How do you grip a surface where acidic and basic side chains sit side by side, with only a little hydrocarbon among them? Any charge the binder brings may find a partner or a repulsive neighbour. That was the problem facing a nanobody against a bacterial PadR family transcriptional regulator. Every structure and binding outcome here was computed, and none was measured.

Target sequence: MKGTNLGEFEEIALLTILVLKDDAYGVSIKREINEQGKRNISRGALHTALSRLEEKGLLTSKQGQGNEDRGGRPKRYYEVSNKGLAALQEAKEVRDQLWSQVPAFRLQ

Starting nanobody: QVQLVESGGGLVQAEGSLRLSCLVSGDVKYLDIMGWYRQAPGKQREFVARISDTGRIYYADSVRGRFTISKDNSKKTLYLQMGSLQPEDTAVYYCRLMSDGVYWGQGTQVTVSS

Numbering runs sequentially along each chain, without an antibody scheme. At the start, the binder's CDR1 reached target Asp23, Asp69 and Arg70, CDR2 covered target Val19 to Asp23, and CDR3 lay along the helix bearing target Arg31, Glu32 and Glu35. Each design was made from, and compared with, the best so far, which I call the working design.

Introducing Tyr30Trp and Tyr58Asn left predicted affinity about the same. Trp30 still leaned on target Asp69 and Arg70 but lost the hydrogen bond to the Asp69 backbone. Asn58 kept target Lys21 and let go of Asp22. Neither tyrosine's hydrogen bond seemed essential.

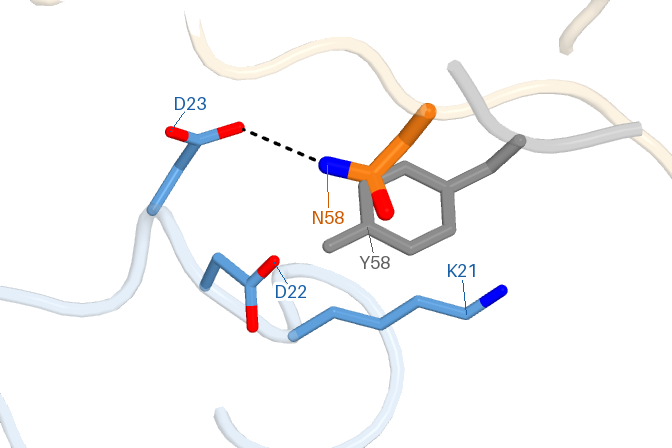
Tyr58Asn beside target Lys21, Asp22 and Asp23, with the old side chain gray, the new one orange and target residues blue. Throughout, dashed lines are the polar contacts of just the one model drawn; the description keeps to bonds found in a majority of the models.

With Arg96Tyr and Gly101Pro aboard, affinity was expected to fall. Binder Arg96 had formed salt bridges with target Glu32 and Glu35, which neutral tyrosine cannot do, while Gly101 only grazed target Arg31. The variant could not be placed reliably, so its contacts were unknown.

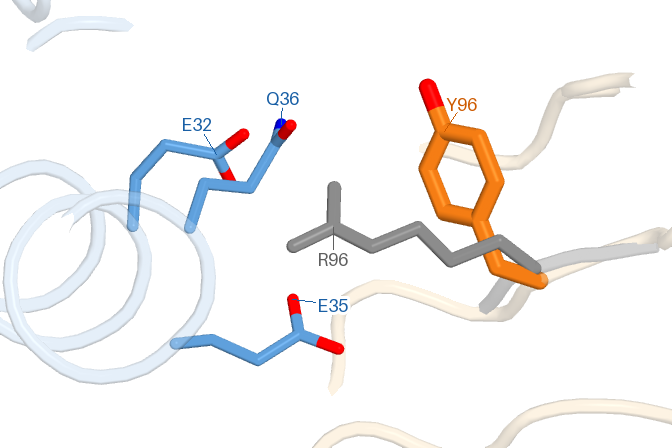
Arg96Tyr, laid onto the earlier pose, near target Glu32, Glu35 and Gln36.

For Ser52Asn with Arg96Asn, the model expected weaker binding. Binder Ser52 had hardly met target Asp22 and Asp23. No dependable pose emerged, but I suspected position 96, since asparagine lacks arginine's charge and reach.

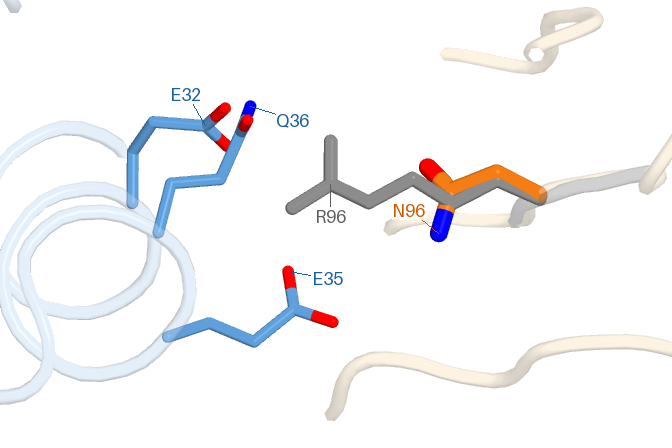
Arg96Asn, laid onto the earlier pose, near target Glu32, Glu35 and Gln36.

Bearing Tyr30Ser and Ser52Thr, the binder was predicted to bind less strongly. Serine removed the ring that had rested on target Asp69 and Arg70, and threonine added a branch near target Asp22. With the pose uncertain, either could have been responsible.

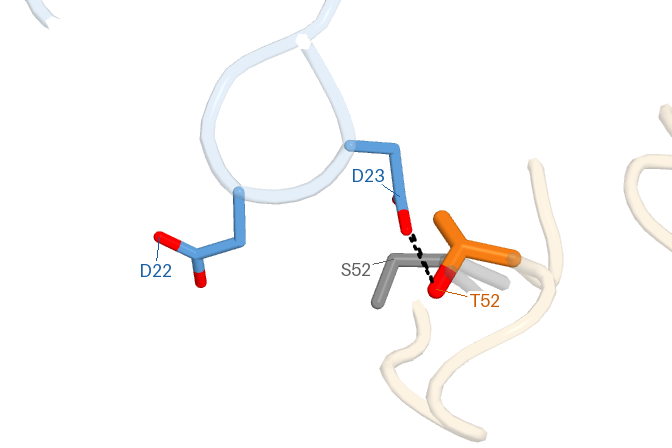
Ser52Thr near target Asp22 and Asp23.

Tyr30Trp with Asp100Leu was likely a wash. Trp30 held on to target Arg70, though not Asp69. Binder residue 100 bonded to target Arg31 through its backbone, which leucine did just as aspartate had.

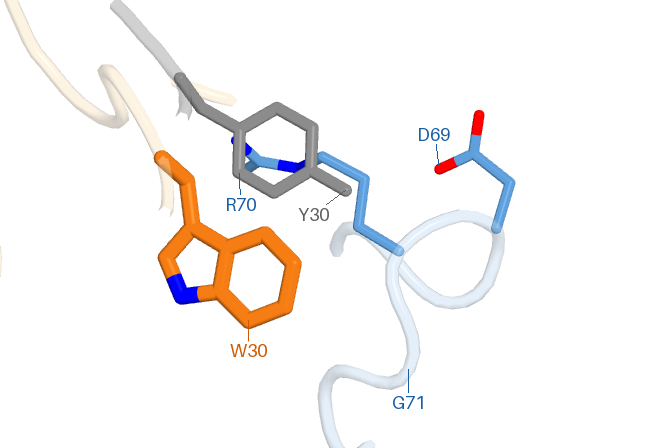
Tyr30Trp beside target Asp69, Arg70 and Gly71.

Against the working design, Ser52Ala with Arg96Ile lost heavily on predicted affinity. No trustworthy pose was found. Alanine removed only a peripheral hydroxyl, whereas isoleucine offered hydrocarbon to the target glutamates, plausibly the greater cost.

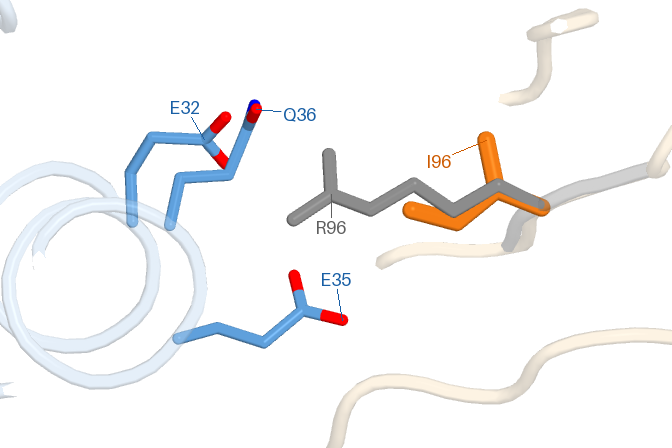
Arg96Ile, laid onto the earlier pose, near target Glu32, Glu35 and Gln36.

Introducing Tyr30Phe and Gly101Pro kept computed affinity roughly level. Phe30 retained target Arg70 without Asp69, and Pro101 made no lasting contact. Target Arg31 traded its bond to the binder's Asp100 backbone for one to the Met98 backbone, and gained a salt bridge with binder Asp32. This tolerance of proline pointed to Arg96Tyr as the earlier problem.

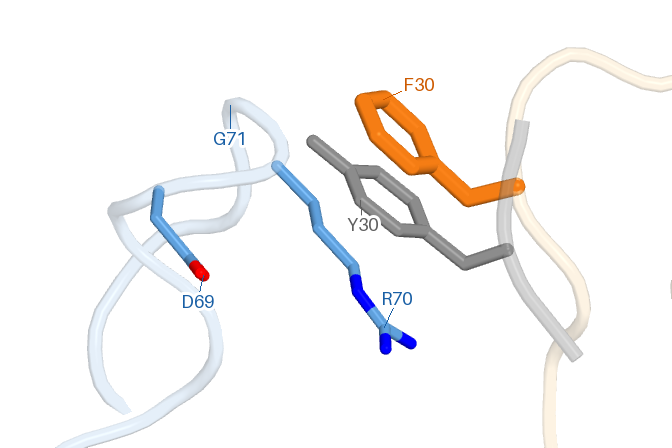
Tyr30Phe beside target Asp69, Arg70 and Gly71.

With Arg56Tyr, affinity was expected to hold steady. Tyrosine still lay against target Asp22 but gave up the salt bridge, suggesting that this ion pair contributed little overall.

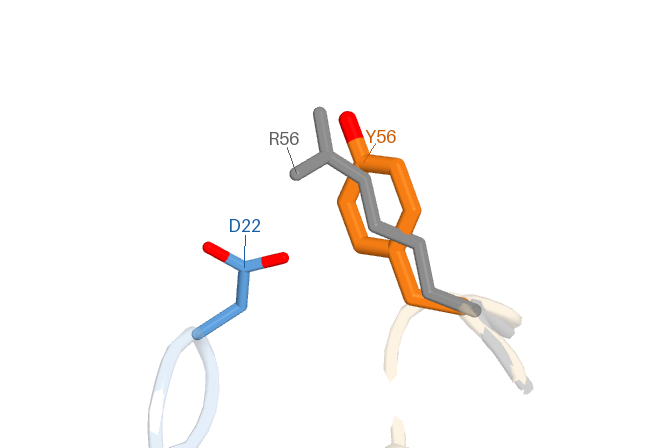
Arg56Tyr beside target Asp22.

For Asp53Ser, the model expected binding to rise. The aspartate had paired with target Lys75 but also sat close to the like charge of target Asp23. Serine kept the backbone hydrogen bond to Asp23 and added one from its side chain, so trading repulsion for a donor probably explained the gain. Binder Tyr37 and Arg96 also picked up target Gln36, while binder Arg50 and Arg56 lost salt bridges. This became the working design.

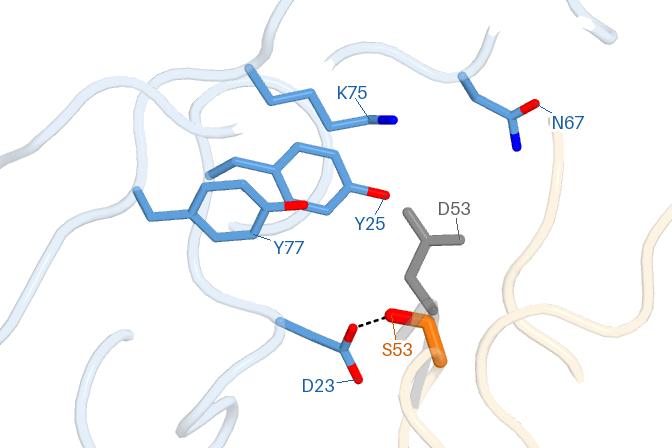
Asp53Ser among target Asp23, Tyr25, Asn67, Lys75 and Tyr77.

Bearing Tyr30Leu and Met98Ala, the binder was predicted to bind more weakly. Leu30 still reached target Arg70, but Ala98 scarcely brushed the helix where methionine had covered target Ser28, Arg31 and Glu32. The contacts with target Gln36 vanished too. Lost helix packing was a reasonable explanation, though neither mutation was tested alone.

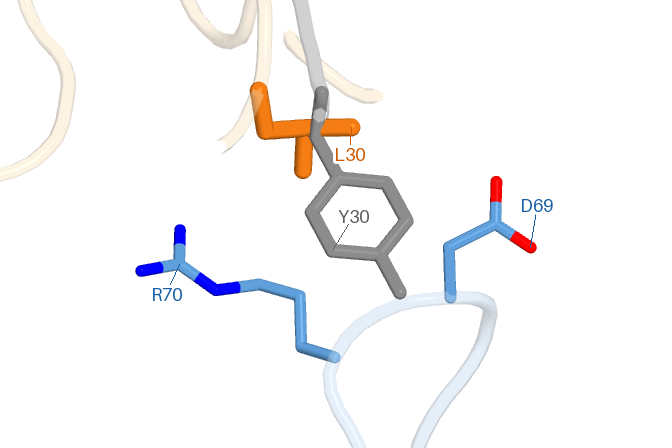
Tyr30Leu beside target Asp69 and Arg70.

Ser99Gly with Gly101His was likely neutral for binding. Gly99 preserved the backbone hydrogen bond to target Arg31, and His101 stayed as marginal as glycine had been. These side chains apparently mattered little.

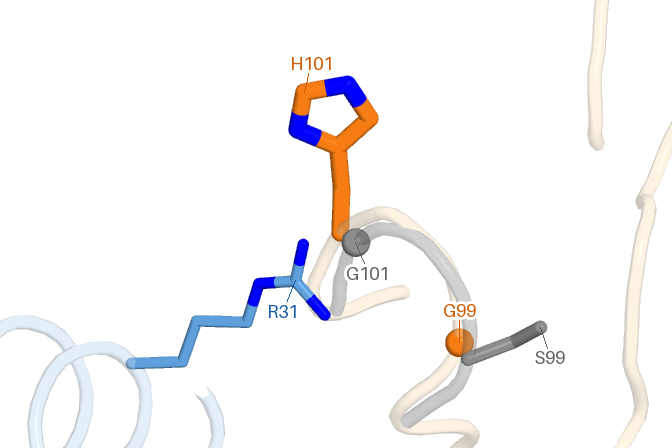
Ser99Gly and Gly101His near target Arg31.

Against the working design, Ser52Tyr with Tyr58His won on predicted affinity. Ser52 had been hydrogen bonding to target Asp22. Tyr52 instead reached the target's Val19 backbone, a bond that binder Arg50 gave up, and lay across Leu20 and Lys21. His58 lost tyrosine's hold on target Lys21 and Asp22. The new ring covering hydrocarbon seemed the likelier source of the gain, but both mutations were carried forward together.

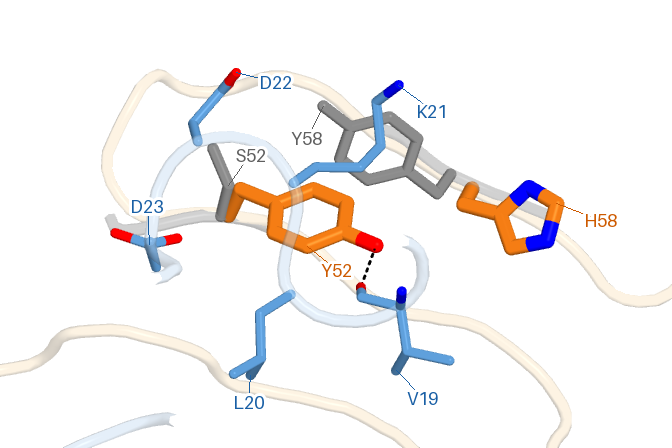
Ser52Tyr and Tyr58His along target Val19 to Asp23.

Introducing Asp32Leu and Arg56Ser sharply lowered predicted affinity. Binder Asp32 had a salt bridge with target Arg70 and a hydrogen bond to Tyr25, and leucine could supply neither. Binder Arg56 had by then regained its pairing with target Asp22, so that was removed too. The model could not settle on a pose.

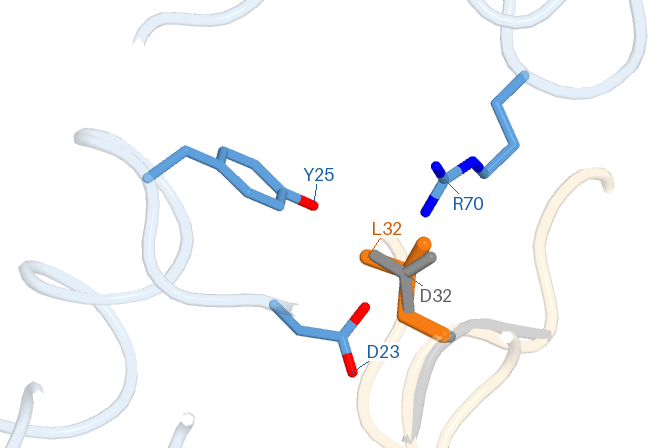
Asp32Leu, laid onto the earlier pose, near target Asp23, Tyr25 and Arg70.

With Ile33Lys and Tyr52Trp, affinity was expected to drop steeply. Binder Ile33 had touched target Asp23, so lysine might have seemed a match, but burying a charge is costly. Tryptophan was also bulkier than Tyr52 and lacked the hydroxyl suited to the target's Val19 backbone. Without a reliable pose, both explanations remained guesses.

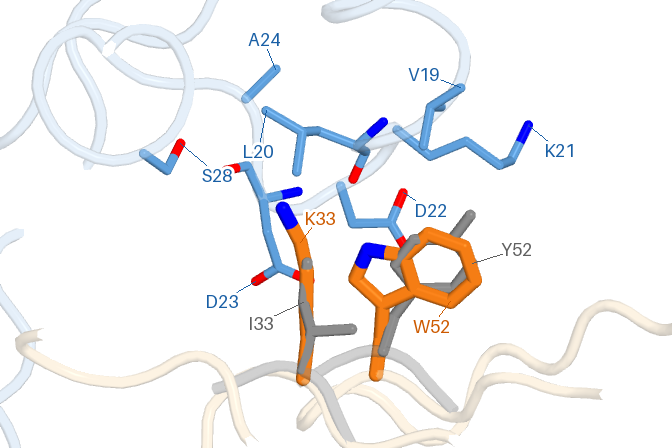
Tyr52Trp and Ile33Lys, laid onto the earlier pose, near target Val19 to Ala24 and Ser28.

For Arg96Gly with Val102Tyr, the model expected far weaker binding and found no convincing placement. Glycine erased the salt bridges to the target glutamates, and tyrosine may have crowded target Glu35, where valine had rested.

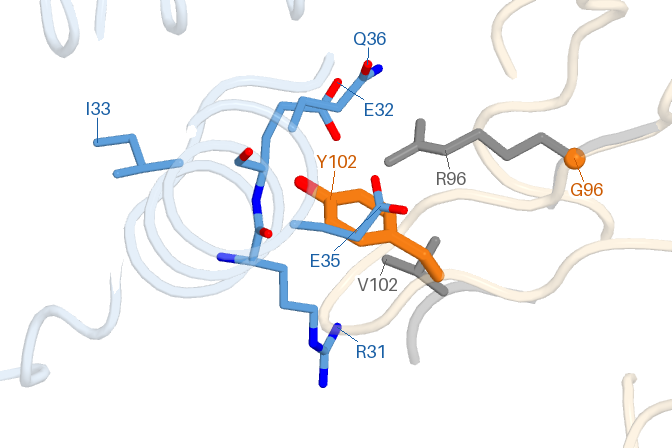
Arg96Gly and Val102Tyr, laid onto the earlier pose, near target Arg31, Glu32, Glu35 and Gln36.

Bearing Tyr30Gly and Asp32Glu, the binder was predicted to bind much less strongly, with its pose unresolved. Both original residues had held target Arg70. Glycine removed the ring, and the longer acid may have fitted poorly between target Arg70 and Asp23.

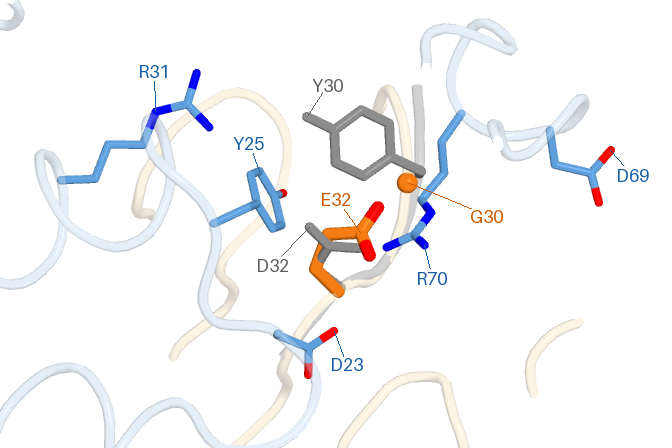
Asp32Glu and Tyr30Gly, laid onto the earlier pose, near target Asp23, Tyr25, Arg31, Asp69 and Arg70.

Arg96Gln was likely a major setback. It too lacked a credible pose, and here position 96 had changed alone. Glutamine can donate hydrogen bonds but is shorter and neutral, so target Glu32 and Glu35 appeared to need arginine's charge and reach, consistent with every other replacement there.

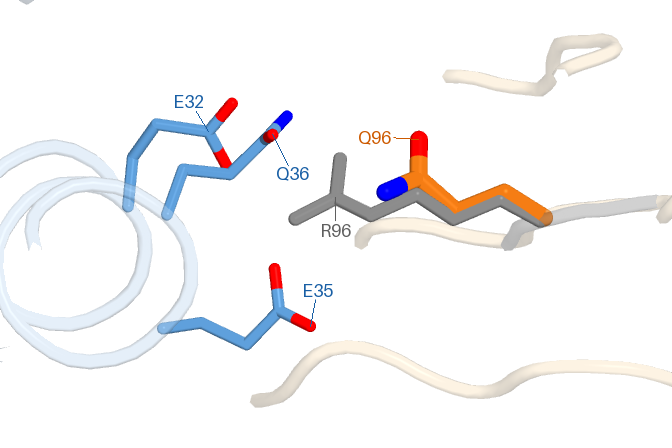
Arg96Gln, laid onto the earlier pose, near target Glu32, Glu35 and Gln36.

Against the working design, Ile33Tyr with Arg56Ser came out ahead on predicted affinity. Where isoleucine had touched only target Asp23, Tyr33 also reached Leu20 and Glu32 and hydrogen bonded to the latter, linking loop and helix. Ser56 replaced the salt bridge to target Asp22 with a hydrogen bond and ended the like-charge encounter with Lys21. Either could have helped, and both were kept. Serine's acceptability here also implicated Asp32Leu in the earlier loss.

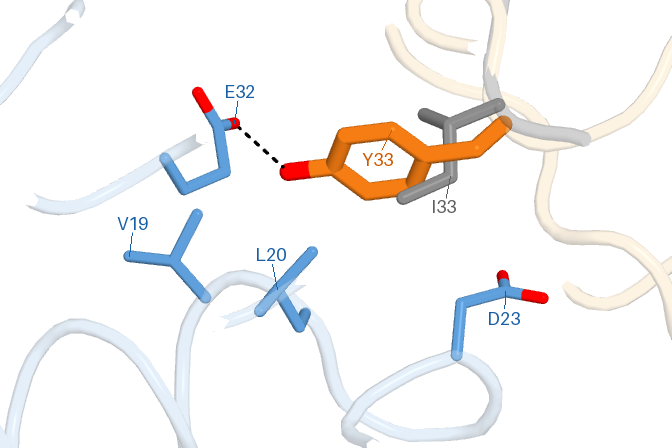
Ile33Tyr among target Val19, Leu20, Asp23 and Glu32.

That design was the best overall. Carrying Ile33Tyr, Ser52Tyr, Asp53Ser, Arg56Ser and Tyr58His, it was predicted to bind far better than the start, with a confidently modelled interface.

Final nanobody: QVQLVESGGGLVQAEGSLRLSCLVSGDVKYLDYMGWYRQAPGKQREFVARIYSTGSIHYADSVRGRFTISKDNSKKTLYLQMGSLQPEDTAVYYCRLMSDGVYWGQGTQVTVSS

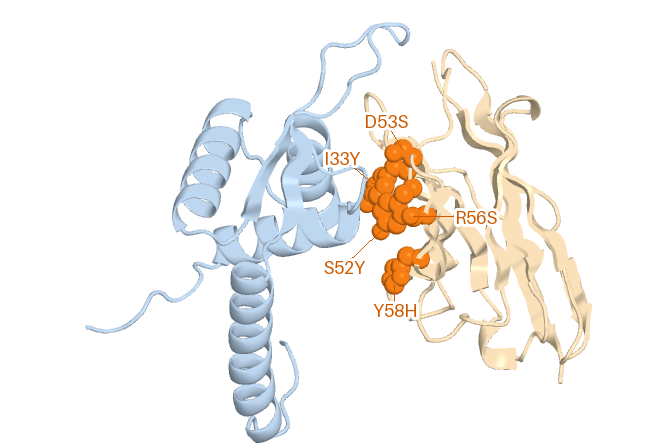
The whole final complex, with the target pale blue, the binder pale orange and side chains that differ from the start as orange spheres.

So what does this target want? The predictions most clearly favor arginine at binder position 96, facing target Glu32 and Glu35, and serine at 53, donating a hydrogen bond to target Asp23. On evidence from paired mutations, they also favor tyrosines at 33 and 52 around target Leu20, methionine at 98 along the helix, and aspartate at 32 with an aromatic ring at 30 against target Arg70. Position 56 needs no charge, and 58 and 99 to 101 look permissive. The predictions argue against neutralizing position 96 or placing an acid at 53, and more tentatively against shrinking 30 or 98 or replacing Asp32.